# Nanobody variants against an Enterococcus integrase

Target, an Enterococcus integrase (possibly a single domain): MEKWRVERVKAVLKDFHYMEQYIKKLEREILVHYQEAGRRNSNEEIRLDVLTTKFWTIHTHMQIRDLKRSSFAVKKLLEECDNDTETIINELYIKKFTQYTMQGLVNQRIILVSLSTAKRLRDRFFEELDKQLDF

Starting nanobody, numbered sequentially rather than by an antibody scheme: QVQLVESGGGLVQAGGSLRLSCVVSGSLFFYSMYGWYRQAPGKQRELVAAISSDGTTYYVDSVKGRFTISKDNAKKTVYLQMNSLKPEDTADYFCNLNLAGNPKPSVWGQGTQVTVSS

Predicted complex (target, then binder):
């Protein structure tokens, strides 16, 4: 997997809990925009840049769709994976303040696999998530 | 927090070219829509070009065929290639992130000055 794709996967996991709040914010902003557009009734606004408004509308809906799809992909993969994988991803990549290294999770028996197995489980999760992030 | 750093402005002769860069740090780069804006003295800030997360582009009529917006996901950088520059293109240029819904609250960088002499 290319280095920047690994960084994207890490970024998505780090932002996972913020995505739902951000989706709600964008949905609210679309509602406000439609209300304001419905109130326009001046000659200056009649010639509003239709292409800018259309571009904005289409791509804000795409942004919401892509965020929902990514958030759902993370949720689904976490629900479908084994407990050791879930713990690795939550503790090392989702939590804002990490308390452990991967070696620490193994040494303290928080996960019940070897270090090499833990790295393979993480890499497998990253590969599967990356496939679902390709739009 | 998201930060935007514009660069690549300068003084250039009419007909010349410049490439502006916007280095993005922080969250949601891969989901965000980016725009280049400009503000000439005494004028309102106006959109010049935009690029969606999927790479779809938009340009205002005054720059179509002369300006190209692009992005490099690996470098988290948004570019504006400006060719065939005119004195009317003289302005402070700003990139902005995630303006598609409500332009407020927006993250604005410091901007980069482009001056096109005749």
């Amino acid at each position: 997997m290319e280095k920047w794709r690994v960084e994207r996967v890490k970024a998505v996991l780090k932002d996972f809990h913020y995505m739902e709040q951000y989706i709600k914010k964008l949905e609210r902003e679309i509602l406000v925009h439609y209300q304001e557009a419905g109130r326009r009734n001046s000659n200056e606004e009649i010639r509003l840049d239709v292409l800018t408004t259309k571009f904005w509308t289409i791509h804000t809906h795409m942004q919401i769709r892509d965020l929902k799809r990514s958030s759902f992909a993370v949720k689904k993969l976490l629900e479908e994976c084994d407990n050791d994988t879930e713990t690795i991803i939550n503790e090392l990549y989702i939590k804002k303040f990490t308390q452990y290294t991967m070696q620490g999770l193994v040494n303290q028996r928080i996960i019940l696999v070897s270090l090499s197995t833990a790295k393979r489980l993480r890499d497998r999760f990253f590969e599967e998530l990356d496939k679902q992030l390709d739009f | 927090q998201v930060q935007l750093v514009e660069s690549g402005g300068g003084l250039v002769q009419a007909g010349g070219s410049l490439r502006l860069s916007c280095v993005v740090s922080g969250s949601l780069f891969f989901y965000s829509m980016y725009g280049w804006y400009r503000q000439a003295p005494g004028k309102q800030r106006e959109l010049v070009a935009a690029i969606s997360s999927d790479g779809t582009t938009y340009y205002v009529d005054s720059v179509k065929g002369r300006f190209t917006i692009s992005k490099d996901n690996a470098k988290k950088t948004v570019y504006l290639q400006m060719n065939s520059l005119k004195p009317e293109d003289t302005a402070d240029y700003f990139c902005n992130l995630n303006l598609a819904g409500n332009p407020k609250p927006s993250v604005w960088g410091q901007g980069t000055q482009v001056t096109v002499s005749s």

All structures and outcomes here are computed predictions, not laboratory measurements.

## CDR1 and CDR3

One would expect the S32A mutant to bind more weakly than the template, meaning the best design so far, here the starting nanobody. S32 in CDR1 only grazes target Q63, and the mutant has no reliable pose, so the contacts leave the drop unexplained.

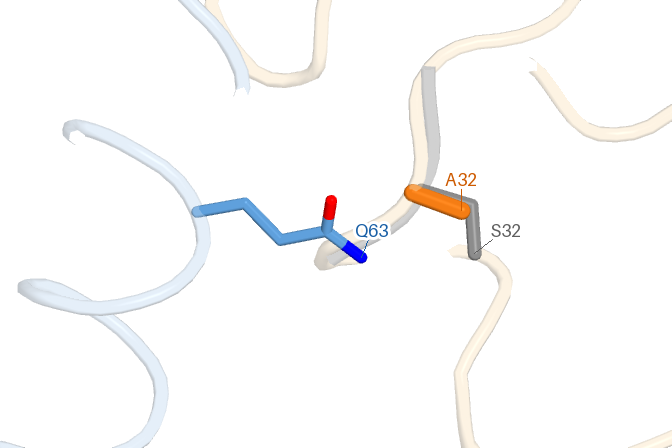
S32A beside target Q63, with the old side chain gray, the new one orange and target residues blue. Here and below, any dashes link polar atoms that lie close in one sampled model; the text follows the consensus of the predictions, so the two can differ.

The binder with Y31W should bind far less avidly than the template. Y31 nestles among target V12, M19, D66, L67 and S70, hydrogen-bonding to S70 and, through the backbone, to Q63. Tryptophan yields no dependable pose, perhaps because its double ring is too large for this pocket.

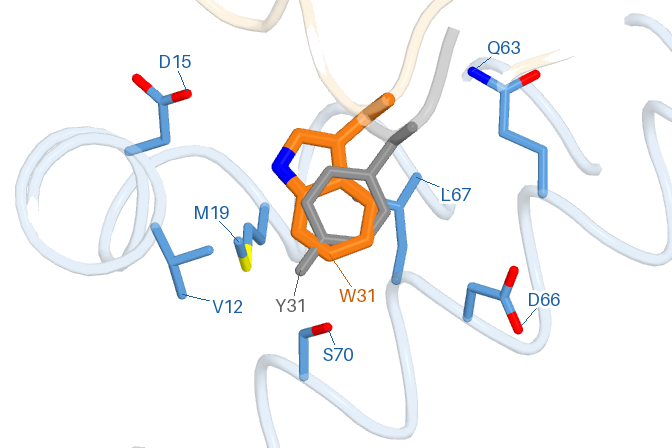
Y31W with target V12, M19, Q63, D66, L67 and S70.

In terms of predicted binding, A100H makes the binder superior to the template. This CDR3 position trades contact with target T60 for packing against target H33 and W56, aromatic surfaces that plausibly suit a ring better than a methyl group. A100H enters the template.

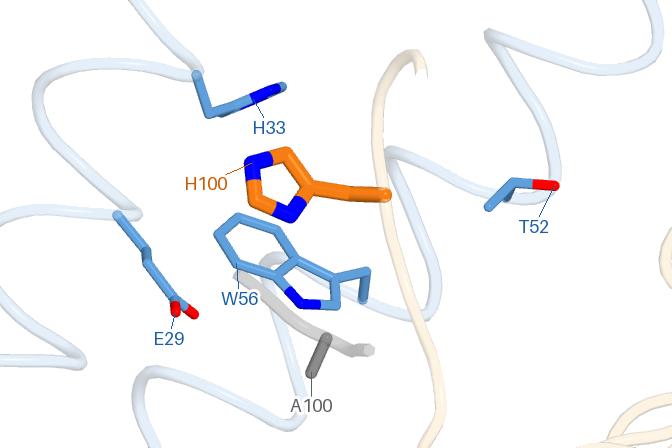
A100H with target E29, H33, T52 and W56.

## Across the three loops

As for L28F/Y31F/Y58R/L99R, the binder is predicted to bind about as well as before, and the template stands. F28 extends the leucine's contacts to target Y18, M19 and L67, while F31 keeps the pocket without the S70 hydrogen bond. In CDR2, R58 retains target F55 but loses L51. R99 forms a salt bridge with target E29 yet sits near the like charge of K25. Gains and losses may cancel.

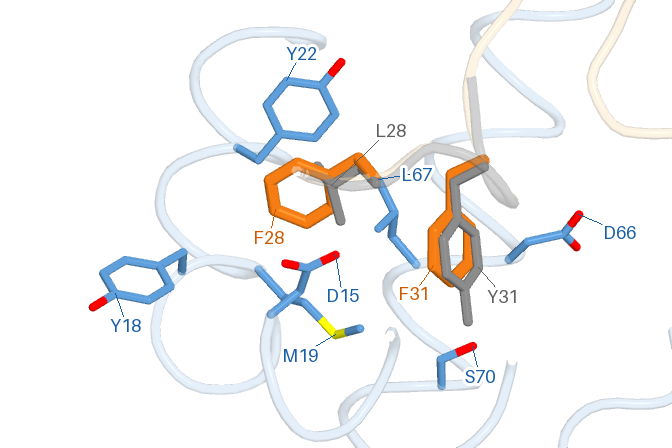
Y31F and L28F with target D15, Y18, M19, Y22, L67 and S70.

Where S32A/Y34M/S52A/Y58L is introduced, modelled affinity climbs, and all four replacements join the template. A52 adds target F55 to its contact with H59, and L58 lies against target T52 and F55, so nonpolar side chains seem to suit this helix face. A32 still just brushes target Q63, and M34 makes no lasting contact. Binder S27 gains target A11, V12 and a backbone hydrogen bond to D15, while Y31 loses its bond to Q63. No replacement can be credited individually, and S32A was unfavorable alone.

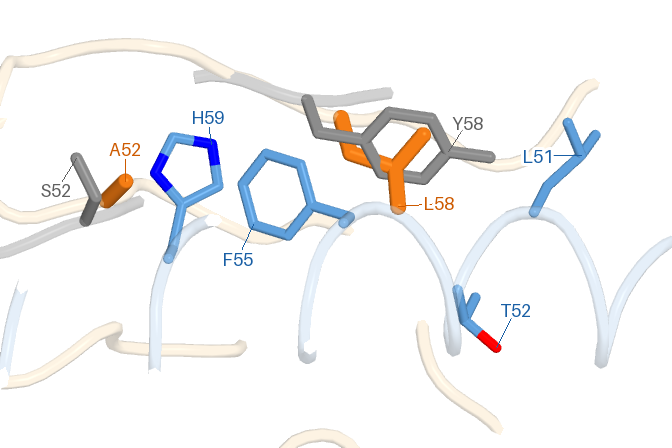
Y58L and S52A with target L51, T52, F55 and H59.

For Y31H/T56V, the model expects binding to fall steeply. The pose shifts, and H31 leaves the pocket to touch target A11 and hydrogen-bond to D15. V56 gives up target F55 and H59, and binder S27 loses V12 and D15. Histidine may be too polar for the pocket, though the valine could also contribute.

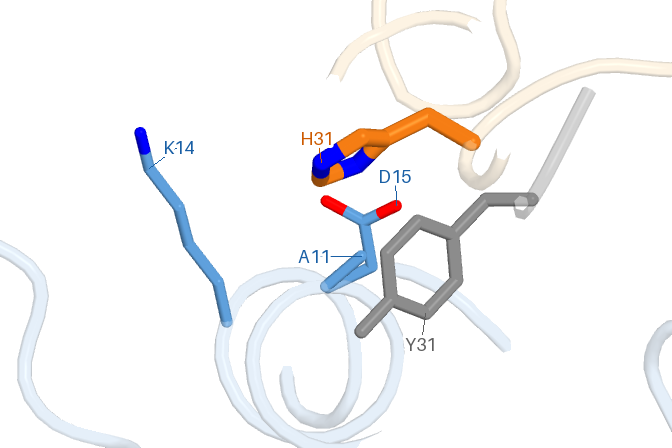
Y31H with target A11, K14 and D15.

One would expect the P105E mutant to bind far more weakly than the template. P105 in CDR3 has no persistent contact at this stage. The glutamate pairs with target K25 but approaches the negative E29, while binder M33 loses target T60 and L99 loses F55. Repulsion, or the loss of proline's rigidity, may outweigh the salt bridge.

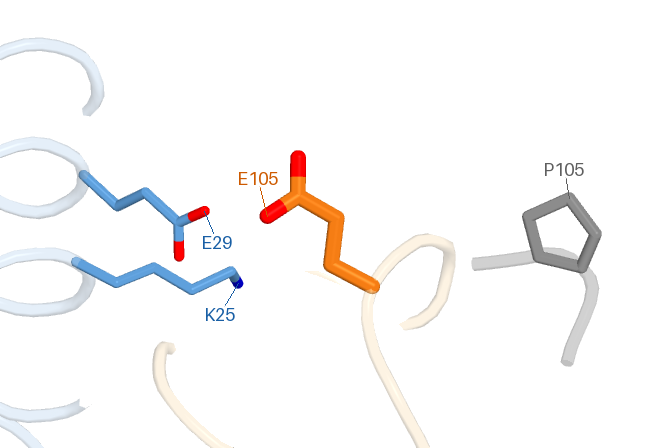
P105E with target K25 and E29.

## CDR1 and the target's N-terminal region

The binder with L28R/Y31L should bind about as avidly as the template, which is retained. It adopts a different pose, with R28 away from target Y22 and L31 against target A11, V12 and D15. The contacts do not explain the tie, and it is no evidence that leucine fills the tyrosine's pocket.

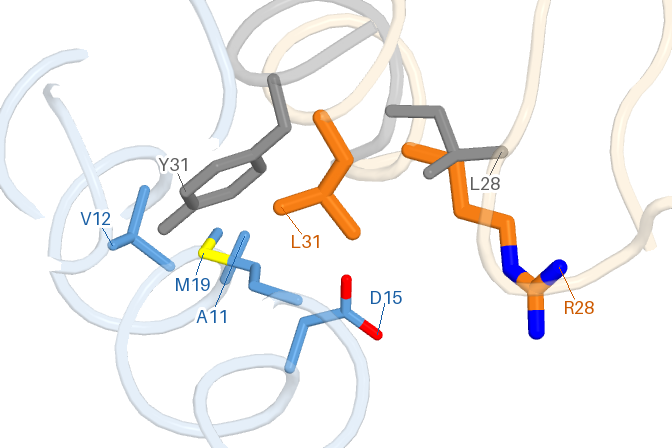
Y31L and L28R with target A11, V12, D15 and M19.

In terms of predicted binding, F30A makes the binder far inferior to the template. F30 rests on target W4 and R8, where a ring can meet both the indole and the arginine's long side chain. Alanine reaches neither, and the pose shifts, with binder L28 taking over target D15 from S27. The ring probably anchors this edge of the interface.

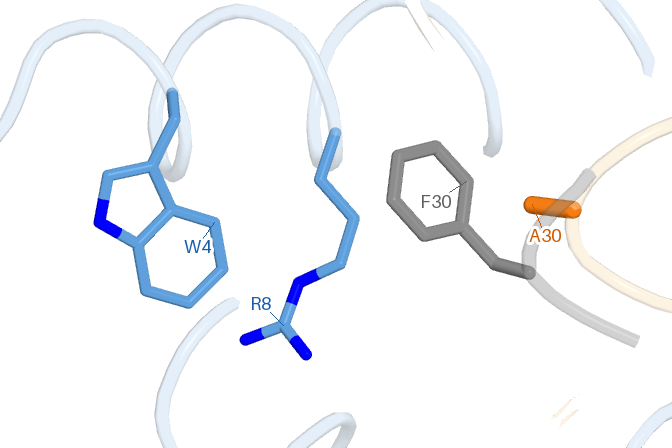
F30A with target W4 and R8.

As for Y31F/M33P, modelled binding ends up about where it was, and neither replacement is kept. F31 preserves the pocket packing, including target F135, without the S70 hydrogen bond, again suggesting that the ring matters more than the hydroxyl. P33 keeps target H59 and gains Q63, but relinquishes the methionine's contacts with F55, W56 and T60.

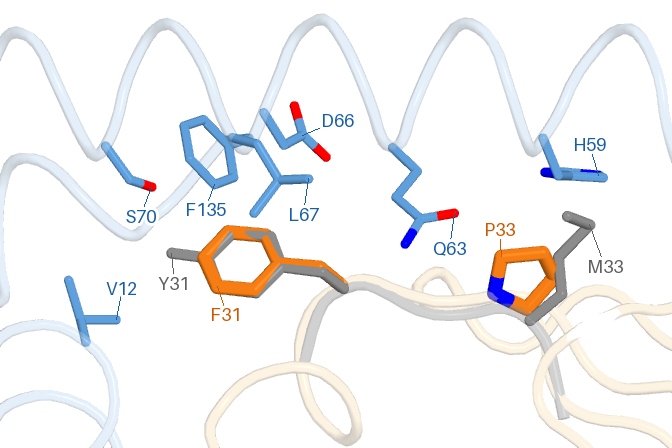
Y31F and M33P with target V12, H59, Q63, L67, S70 and F135.

## CDR2 and CDR3

Where T56S/K104G is made, predicted affinity climbs, and both replacements are carried forward. S56 touches target F55 and H59 more lightly than threonine does, and G104 merely skims target E29, where the lysine had no stable partner. Binder N98, however, gains hydrogen bonds to target Y22 and Q63, plus a backbone bond to W56. The smaller residues may let CDR3 settle closer, though their effects cannot be separated.

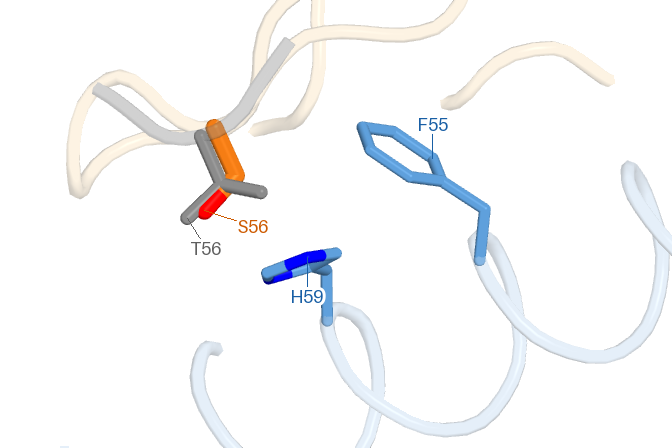
T56S with target F55 and H59.

For D54R/P105Y, the model expects a large fall in binding. R54 exchanges target M62 for a salt bridge with D66 and contact with F135. P105 now lies against target Y22 and L26, and tyrosine loses both. The pose shifts, and binder A52 and M33 lose target F55 and T60, respectively. Again a new salt bridge appears not to compensate for disturbed packing.

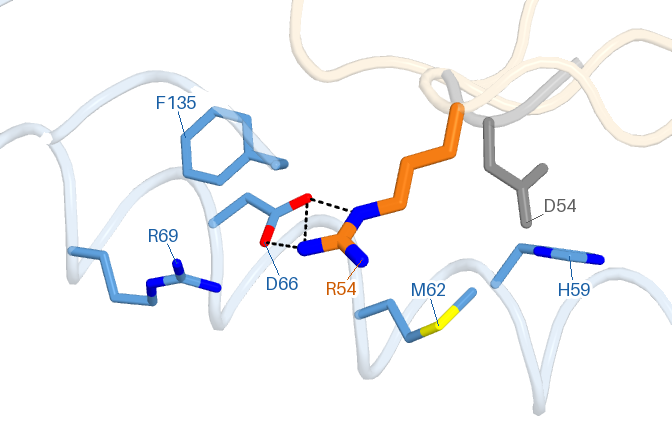
D54R with target H59, M62, D66, R69 and F135.

## Position 31 and the surrounding loops

One would expect the Y31N mutant to bind much more weakly than the template. In a different pose, N31 hydrogen-bonds to target D15 and the backbone of A11. These polar contacts seem a poor exchange for burying a ring among target V12, M19, L67 and F135.

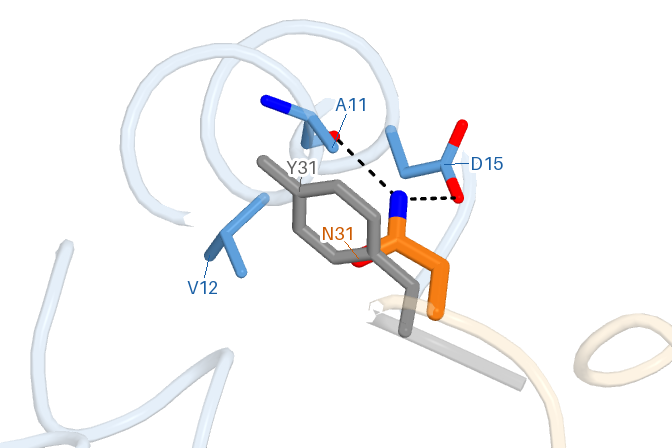
Y31N with target A11, V12 and D15.

The binder with G26P/Y31K should bind less avidly than the template. The pose changes here too. K31 forms a salt bridge with target D15, and position 26 moves from faint contact with target A11 and D15 to faint contact with E7. A charge presumably fits the largely nonpolar pocket badly, though the proline's share is unknown.

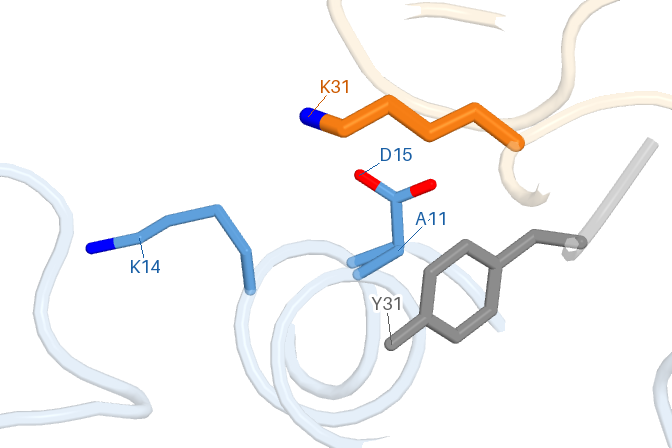
Y31K with target A11, K14 and D15.

In terms of predicted binding, G26R/F30N/Y31P/G104F leaves the binder far inferior to the template. No trustworthy pose emerges. Removing the rings at both 30 and 31 is a likely cause, although the bulkier residues at 26 and 104 may add to it.

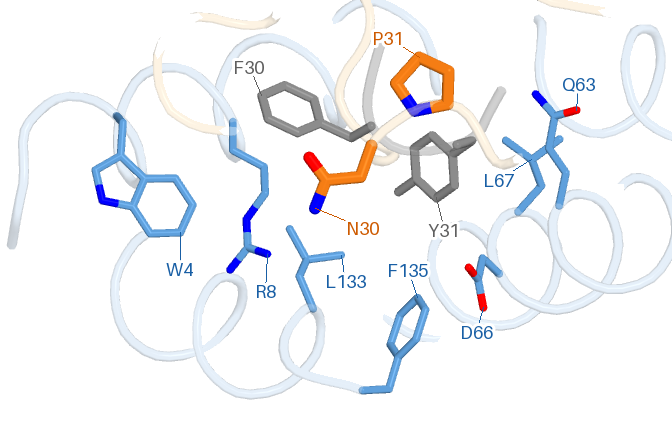
Y31P and F30N with target W4, R8, Q63, D66, L67 and F135.

As for Y31A, the binder is predicted to end up binding far worse. It docks differently, with A31 only skirting target A11 and D15. This single replacement suggests that the tyrosine side chain helps hold the whole pose in place.

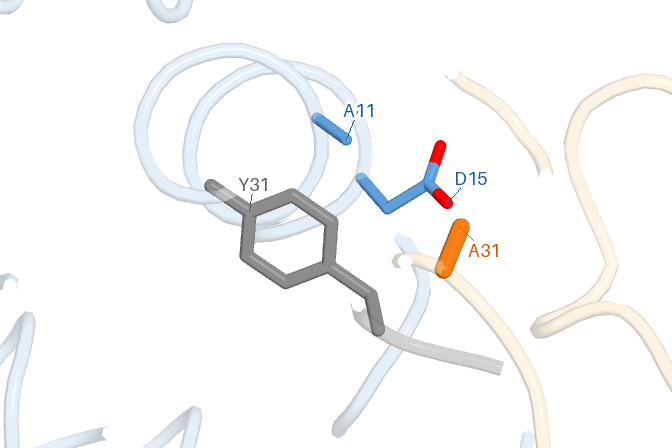
Y31A with target A11 and D15.

Where A32E/I51Y/A52G/P105G is made, computed affinity drops sharply. E32 hydrogen-bonds to target Y22 and Q63, but binder N98 loses its own bond to Y22 as the pose shifts. Y51, like the isoleucine, hardly meets target F55. G52 loosens its hold on target F55 and H59, and G105 loses Y22 and L26. Lost packing and more flexible loops could both be responsible.

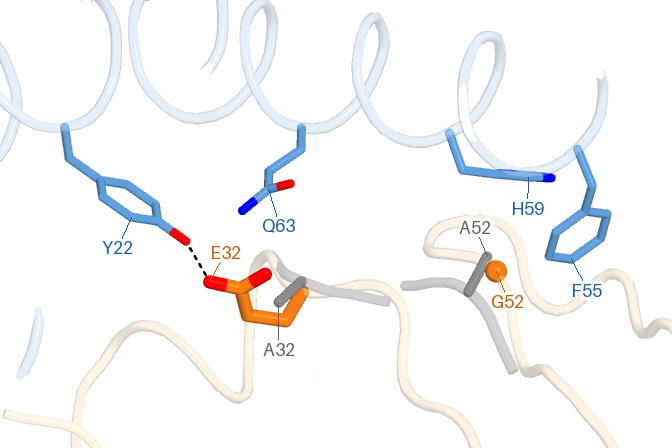
A52G and A32E with target Y22, F55, H59 and Q63.

## What the target favors

The best design carries S32A/Y34M/S52A/T56S/Y58L/A100H/K104G. It has a confidently modelled interface and is predicted to bind far better than the starting nanobody.

Its sequence: QVQLVESGGGLVQAGGSLRLSCVVSGSLFFYAMMGWYRQAPGKQRELVAAIASDGSTLYVDSVKGRFTISKDNAKKTVYLQMNSLKPEDTADYFCNLNLHGNPGPSVWGQGTQVTVSS

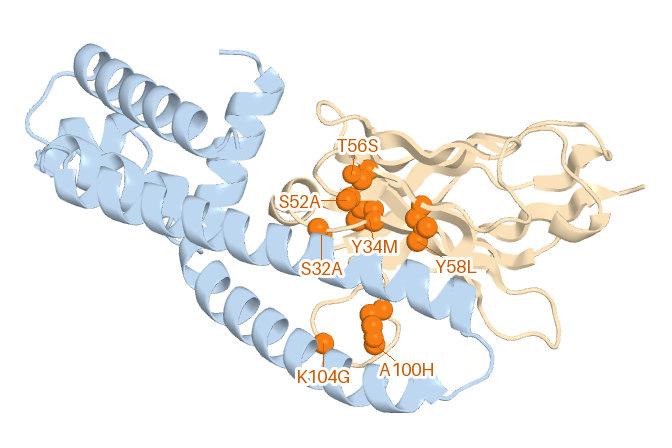
The final complex, with the target pale blue, the binder pale orange and side chains that differ from the start as orange spheres.

The predictions favor two aromatic anchors in CDR1: F30 against target W4 and R8, and tyrosine or phenylalanine at 31 among target V12, M19, L67 and F135. Beside them, binder S27 hydrogen-bonds to target D15 and L28 rests on Y22.

The target's helix face around F55 and H59 appears to suit the nonpolar binder residues M33, A50, A52, L58 and L99. In CDR3, the favored design has N98 bonding to target Y22, W56 and Q63, and P105 against target Y22 and L26. Histidine at 100 is the only improvement shown in isolation, while the small residues at 56 and 104 are supported as a pair.

The predictions argue against alanine at 30, and against tryptophan or small, polar or charged residues at 31. Leucine there ties only in another pose and alongside L28R. Every mutant that replaces P105 fares far worse, and none that adds a salt bridge improves on its template, so the predictions favor preserving the packing over adding charge pairs.